The target is a PEP-CTERM sorting domain-containing protein from Verrucomicrobiaceae.

Target sequence: MKNPSQKRLLTLSHKGLILAPLVLAWTTSTAHSALHLAFGVDTDSGSTNFDRIMVRDLHGDHYHTFSQNNGDPGSHIPAPFTLVPGGSTATFNLAAMDISPFSQSRYTTALSPAGDFHLELTALLGPGSENLTVLFWHGDHTHTMAVGGSAEHLELDEILDIELRLPAEAELGSYTAEFRIVDESGNYTDSPTFSINANAIPEPSSLLLTLLGATALLRRKR

Starting minibinder: MEFDITVDEAIARIRERFGPDTEVIAQWPAKRARQERKVLLFYAQDGDDYFFVEVDEEGNAEIFPQ

The two are predicted to dock like this:
């Protein structure tokens, strides 16, 4: 018995199976919701980074240099944030941290008041004419950071939020904001540059409508 | 920085929430600049898990950031 209905059902089942993995992949690929950056000064007189500002994250019983510098052994490149143009945003935070008591630490604190630490935006990279908006939070309001603009002062006793947004007209694809920390007092060497990456994806309802449209198109071929 | 609970009280709240064997490795007084809220920030260990915890002036301990 050759049943055309059976063949059509199998085709619909395959499309349903494709939808299920796409939905699962979408829900499991949520933006990196917590990126915690620590900055401090390397005070190890034997280090090639002695008296330099370092930006790091903590991972397990040690930490990695958070850097996009090629050839930096042990550097960690965190997963990109996921952004929706005109929609969801991402936030990371930055704080001065004294991690010298942590037995795996490779630097001591920059909590000394001798530094005057500022965050600079050094580059914005993206596929089109629209790019990331980088918002530095000052209490209940923001300053938009600009490449080559004024550096944002970092209070040593504050946890500071930096928010990344894309305008609705931004192209989908990969975006990068590049930063460094400088000491305007002149006591410490500038940090290496470090990058925060983001991927622009379609709004979830657009993905659902596209999938529904594809399913409807398949029905029309019957 | 003036803070309504002690460090020892904050550590007790961390252990209450995350387990009695939770170790505090490091601690800092801090202010959430965006929310203008004072917290105590801790780096903690529970077995092989390392995490940041903030404790507010009401003694609420949360995985950082919340």
């Amino acid at each position: 018995m050759k049943n055309p209905s059976q063949k059509r059902l199998l085709t619909l089942s395959h499309k349903g199976l494709i939808l299920a993995p796409l939905v699962l992949a979408w829900t499991t690929s949520t933006a990196h919701s917590a990126l915690h950056l620590a900055f401090g000064v390397d005070t190890d007189s034997g280090s090639t980074n002695f008296d330099r500002i370092m930006v790091r994250d903590l991972h397990g019983d040690h930490y990695h240099t958070f850097s996009q510098n090629n050839g930096d052994p042990g550097s960690h490149i965190p997963a990109p944030f996921t952004l929706v143009p005109g929609g969801s945003t991402a936030t990371f935070n930055l704080a001065a941290m004294d991690i010298s008591p942590f037995s795996q630490s490779r630097y001591t604190t920059a909590l000394s008041p001798a530094g005057d630490f500022h965050l600079e935006l050094t580059a914005l990279l993206g596929p089109g004419s629209e790019n990331l908006t980088v918002l530095f939070w000052h209490g209940d309001h923001t300053h938009t950071m600009a490449v080559g603009g004024s550096a944002e002062h970092l209070e040593l006793d504050e946890i500071l939020d930096i928010e990344l947004r894309l305008p609705a007209e931004a192209e989908l694809g990969s975006y990068t904001a590049e930063f460094r920390i400088v000491d305007e007092s002149g006591n410490y060497t500038d940090s290496p540059t470090f990058s925060i990456n983001a991927n622009a994806i379609p709004e979830p309802s657009s993905l659902l409508l596209t999938l529904l449209g594809a399913t409807a198109l398949l029905r029309r071929k019957r | 920085m003036e803070f309504d609970i002690t460090v020892d009280e904050a550590i007790a709240r961390i252990r209450e929430r995350f387990g009695p064997d939770t170790e505090v490795i490091a601690q800092w007084p801090a202010k959430r600049a965006r929310q203008e809220r004072k917290v105590l920030l801790f780096y903690a260990q529970d077995g092989d898990d390392y995490f940041f915890v903030e404790v507010d002036e009401e003694g609420n301990a949360e995985i950082f950031p919340q």

However plausible they seem, all structures and binding effects here are computed predictions, not measurements.

Q: On the binder's first strand, I25 rests against target F102, while K31 pairs backbones with target D157 and I159 and salt-bridges E158. What does I25F/K31R do?

A: It is expected to hurt. No reliable binding arrangement emerges, so contacts cannot show which mutation is responsible.

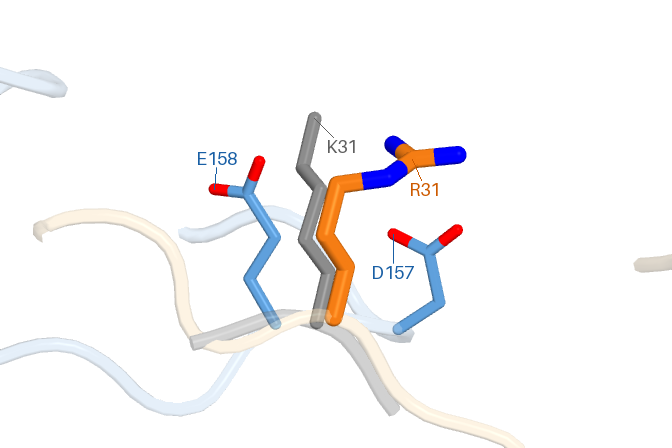
K31R overlaid on the earlier pose near target D157 and E158, with the old side chain gray, the new one orange and target residues blue. The close-ups each come from a single predicted structure, whose polar contacts are dashed; a bond that most other predictions lack is treated as absent in the text.

Q: The binder's loop residue P65 grazes target A34, H36 and N93. How does P65M fare?

A: It is inferior by the score, and its placement is uncertain. Flexible methionine may be a poor substitute for proline here, but the contacts offer no explanation.

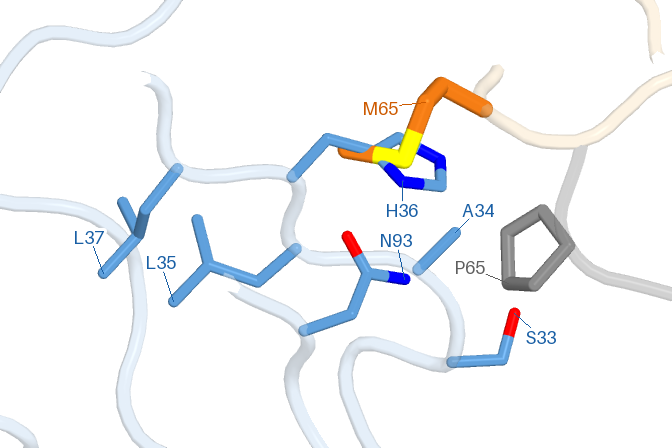
P65M overlaid on the earlier pose near target A34, H36 and N93.

Q: Binder loop residue R34 lies against target W137 and salt-bridges D161 and E163, while third-strand Y50 covers target G60 and D61. What about R34M/Y50V?

A: This step is expected to hurt greatly. The binder cannot be placed confidently; losing the positive charge, the aromatic ring or both could be why.

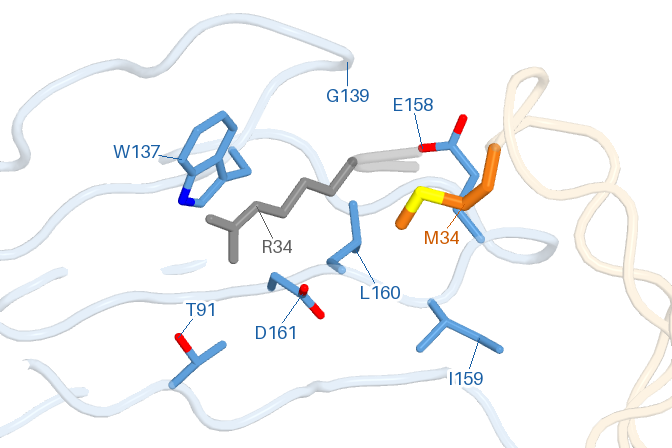
R34M overlaid on the earlier pose near target W137 and D161.

Q: What happens with R34N/P65Y, replacing that salt-bridging arginine and the proline near target H36?

A: The result is inferior by the score, with no dependable pose. Short, neutral asparagine cannot form salt bridges, though the tyrosine may also contribute.

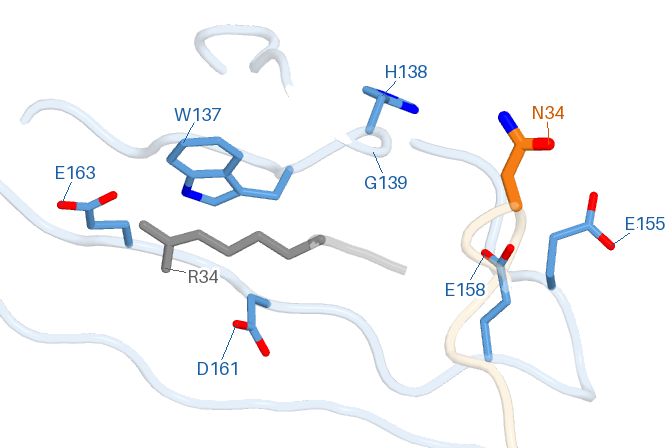
R34N overlaid on the earlier pose near target W137, D161 and E163.

Q: The binder's first-strand R32 touches target I159, and Y50 meets target G60 and D61. How does R32V/Y50I compare?

A: It is expected to hurt. The complex is too uncertain to reveal new contacts or a cause.

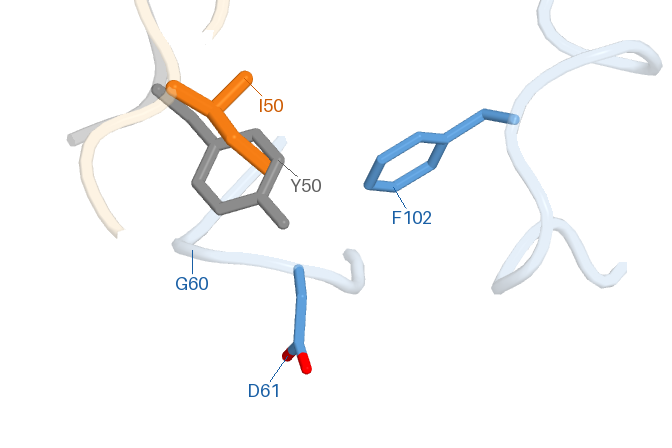
Y50I overlaid on the earlier pose near target G60, D61 and F102.

Q: Binder A30, on the first strand, contacts target I159. What follows from A30F?

A: It is far superior by the score and becomes the parent sequence. The pose shifts, and the ring reaches target A95, A96, M97, D157, E158 and I159, probably filling a partly hydrophobic space that alanine leaves open. Binder M1 now meets target D157, while binder L41 leaves target I159.

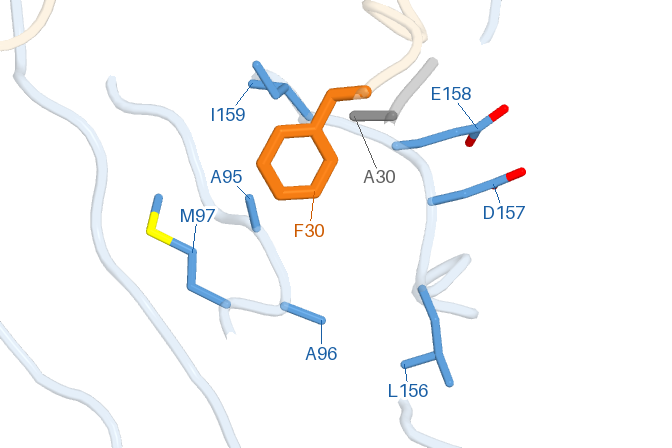
A30F among target A95, A96, M97 and I159.

Q: Binder K31 still pairs with target D157 and I159 and salt-bridges E158, while P65 now has no steady contact. What does K31I/P65R do?

A: It is expected to help, and both mutations are kept. In a shifted pose, I31 retains the backbone hydrogen bonds without the salt bridge, and R65 brushes target H36. Isoleucine's preference for strands may support the pairing, but neither mutation is tested alone.

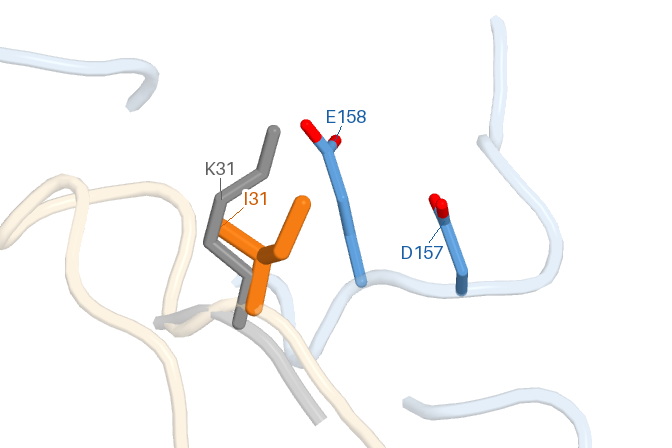
K31I beside target D157 and E158.

Q: Binder loop residue A33 makes backbone hydrogen bonds with target G139 and I159; fourth-strand F64 contacts target H36, N93 and I159. How does A33S/F64Y fare?

A: By the score, it is far inferior. The binder shifts, S33 loses those bonds, and Y64 sits against target A34 and H36. Polar serine may fit poorly where the backbones meet, though this step cannot separate the mutations.

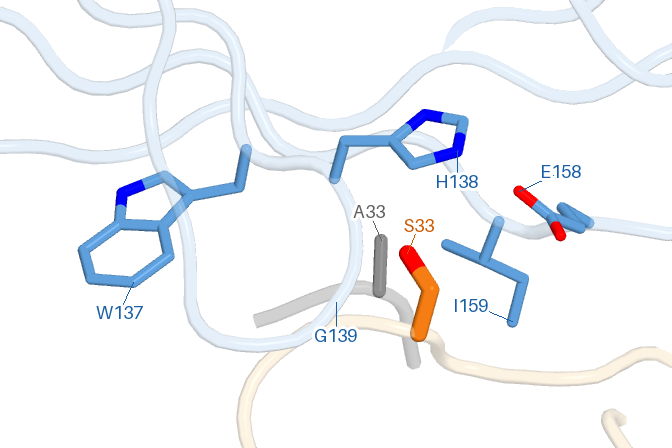
A33S near target G139 and I159, with the old binder overlaid on the new pose.

Q: Binder I31 pairs backbones with target D157 and I159. What about I31P?

A: It is expected to hurt badly. The binder adopts a different pose, with no steady contact at P31. Proline lacks an amide hydrogen and constrains the backbone, which likely breaks the strand pairing.

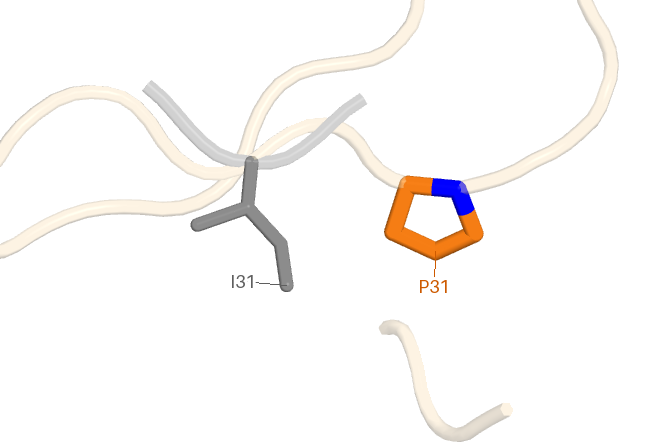
I31P, with the old binder overlaid on the new pose and no target residue close enough to draw.

Q: Neither R17 in the binder's helix nor V53 in its third strand steadily touches the target. What does R17E/V53A do?

A: The pair is superior by the score and joins the parent sequence. Both positions remain out of contact, but binder L41 gains target H36 and M97, and binder E54 hydrogen-bonds to H36. Losses include binder R34's salt bridge to target D161. The benefit may be indirect, through an adjustment of the binder's fold.

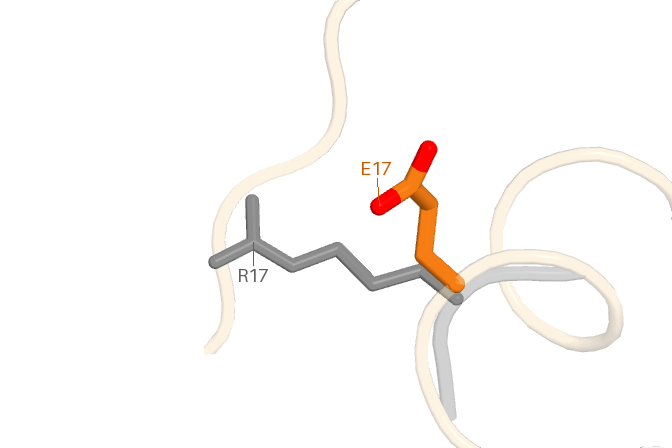
R17E, with the old binder overlaid on the new pose and no target residue close enough to draw.

Q: Binder R34 leans on target W137 and D161, and second-strand L41 on target H36 and M97. How does R34Q/L41K compare?

A: It is far inferior by the score. Q34 only skims the target, K41 moves to target I159, and binder E54 loses its hydrogen bond. Removing a positive charge near acidic residues and adding one at a hydrophobic contact could both be costly.

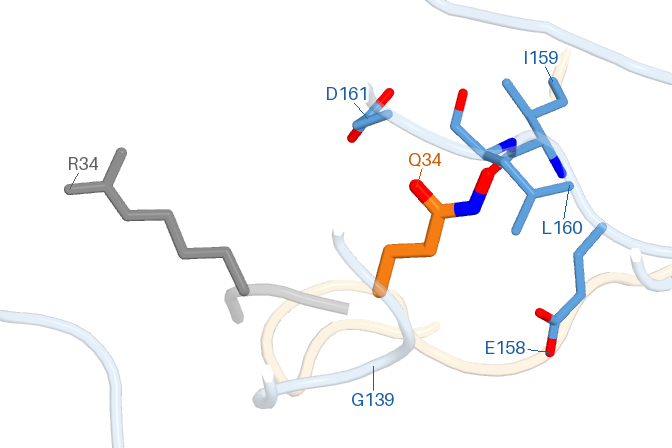
R34Q near target G139, I159 and D161, with the old binder overlaid on the new pose.

Q: On the binder's third strand, Y50 covers target G60 and D61, and E54 hydrogen-bonds to target H36. What happens with Y50R/E54M?

A: This step is expected to hurt considerably. R50 keeps only D61, and M54 grazes target H36 and I159. Binder E62 takes over bonding to H36, so lost packing, including binder Y43 against target L58, may matter more.

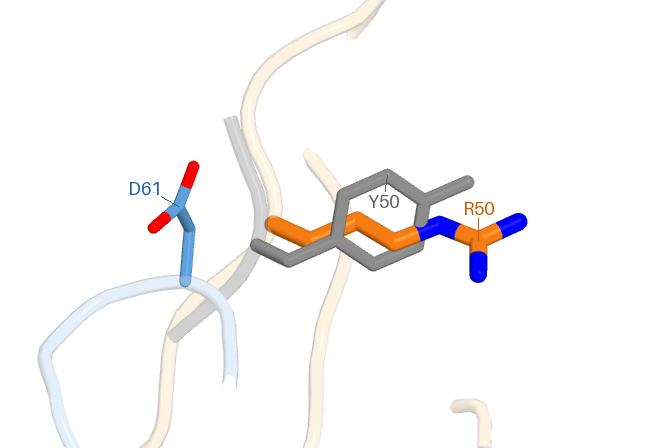
Y50R beside target D61, with the old binder overlaid on the new pose.

Q: Binder F30 nestles between target A95–M97 and D157–I159, while E54 bonds to target H36. What about F30T/E54R?

A: It comes out far inferior by the score. In a different pose, T30 has no steady contact and R54 salt-bridges target D157. Together with A30F, this suggests that the ring anchors the binder, although the charge reversal may contribute.

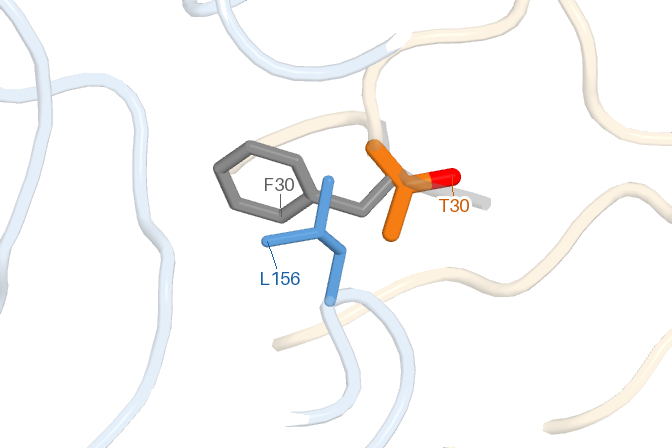
F30T near target L156, with the old binder overlaid on the new pose.

Q: Binder R32 touches target I159 and now salt-bridges D161; Y50 lies over target G60 and D61. How does R32Y/Y50S fare?

A: The pair is expected to hurt greatly. Y32 keeps I159 but loses the salt bridge, and S50 scarcely reaches G60 and D61. Either loss could explain the result.

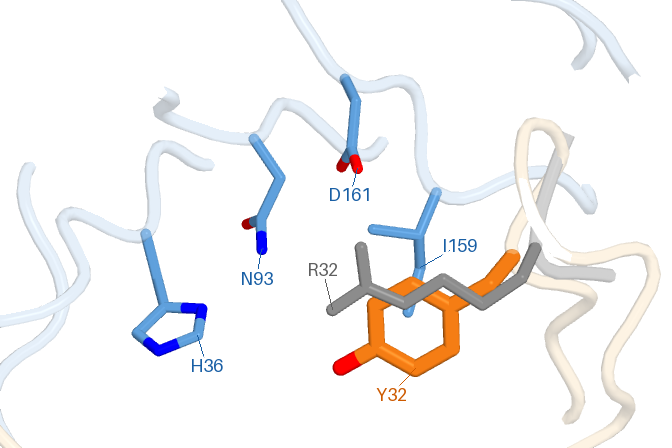
R32Y near target I159 and D161.

Q: Binder F64 now rests on target A34 and H36. What does F64Y do alone?

A: It is about level by the score, and the parent sequence stays. Y64 keeps H36 but not A34, so either ring seems adequate. This points to A33S as the earlier problem, albeit in a different parent sequence.

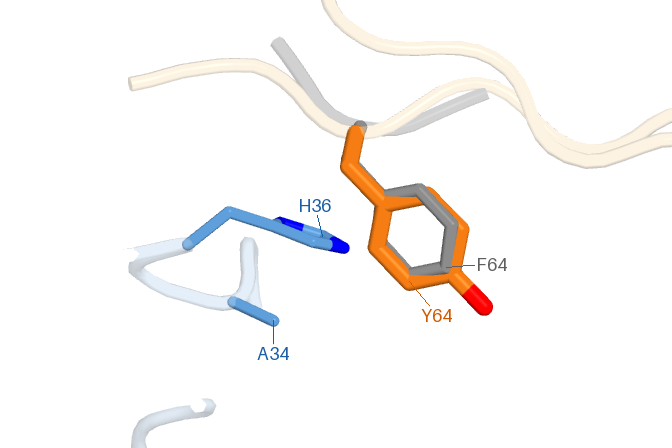
F64Y beside target A34 and H36.

Q: The binder's second-strand Y43 contacts target L58 and F102 and hydrogen-bonds to G60's backbone; Y50 covers target G60 and D61. What follows from Y43V/Y50R?

A: The variant is far inferior by the score. V43 retains only F102, while R50 touches D61 and bonds to its backbone. That new bond apparently cannot replace what the tyrosines provide.

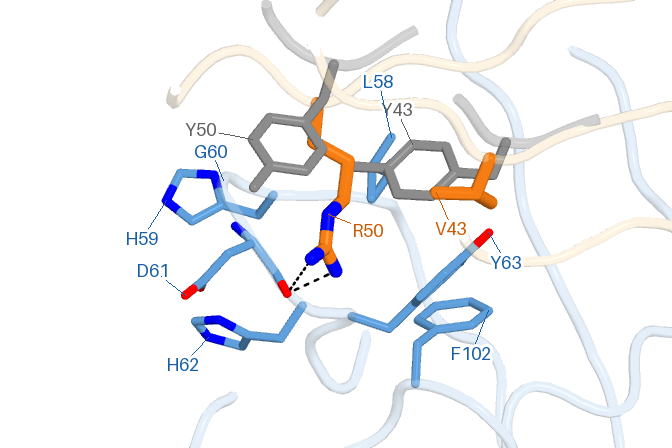
Y43V/Y50R near target L58, G60, D61 and F102.

Q: Binder A33 pairs backbones with target G139 and I159 and touches E158 and L160. How does A33L compare?

A: It is expected to hurt substantially. The pose shifts, L33 bonds to target D157 instead of G139, and binder F30 loses target A95 and M97. Leucine is probably too bulky for the original fit.

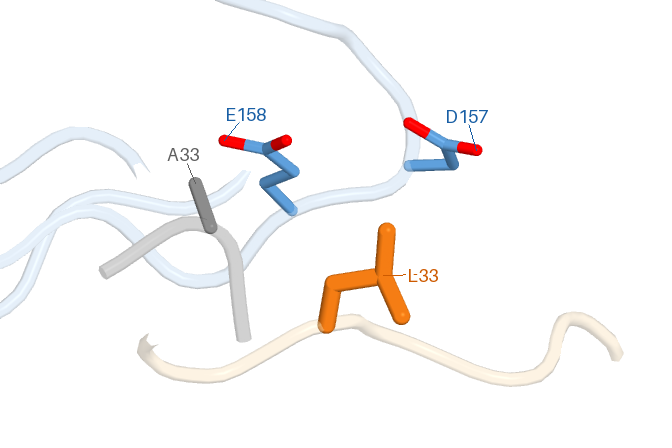
A33L near target D157 and E158, with the old binder overlaid on the new pose.

Q: Binder I31 pairs with target D157 and I159, while R32 touches target I159 and salt-bridges D161. What does I31S/R32K do?

A: By the score, it is far inferior. Both new residues merely brush I159, and binder A33 loses its bond to target G139. Serine may hold the strand less well, and lysine may not reproduce arginine's reach.

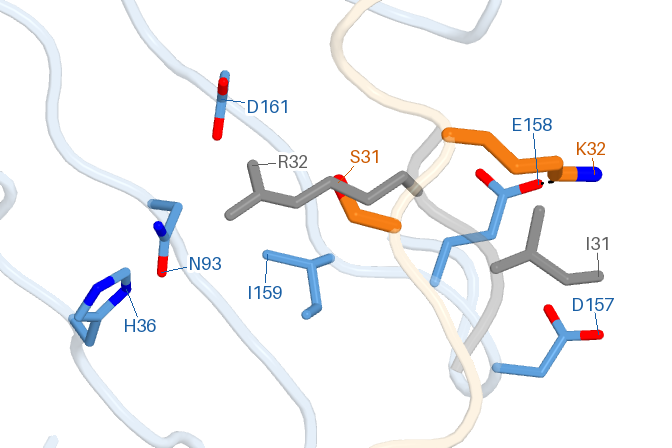
I31S/R32K near target D157, I159 and D161.

The best design carries R17E/A30F/K31I/V53A/P65R. It is far superior to the start by the score, with a confidently predicted interface.

Final sequence: MEFDITVDEAIARIREEFGPDTEVIAQWPFIRARQERKVLLFYAQDGDDYFFAEVDEEGNAEIFRQ

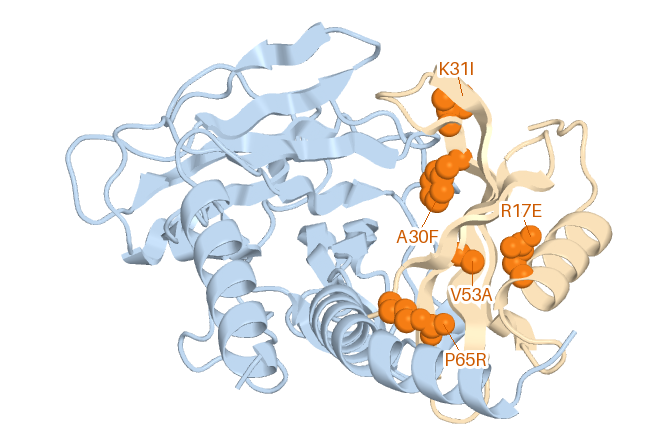
The final complex, with the target pale blue, the binder pale orange and mutated side chains as orange spheres.

The predictions favor a binder strand paired with target D157–I159. It works best with phenylalanine at binder position 30 reaching target A95–M97, strand-friendly isoleucine at 31 and small alanine at 33. Arginines at 32 and 34 appear to suit the area around target D161, as do tyrosines at 43 and 50 over target L58–D61, although these positions are only changed in pairs. Around target H36, the favored binder offers hydrophobic L41 and F52, hydrogen-bonding E54, and phenylalanine or tyrosine at 64.

The predictions argue most clearly against proline at binder position 31 and bulk at 33. Less directly, they disfavor removing the rings at 30, 43 and 50, neutralizing the arginines at 32 and 34, or placing a charge at 41.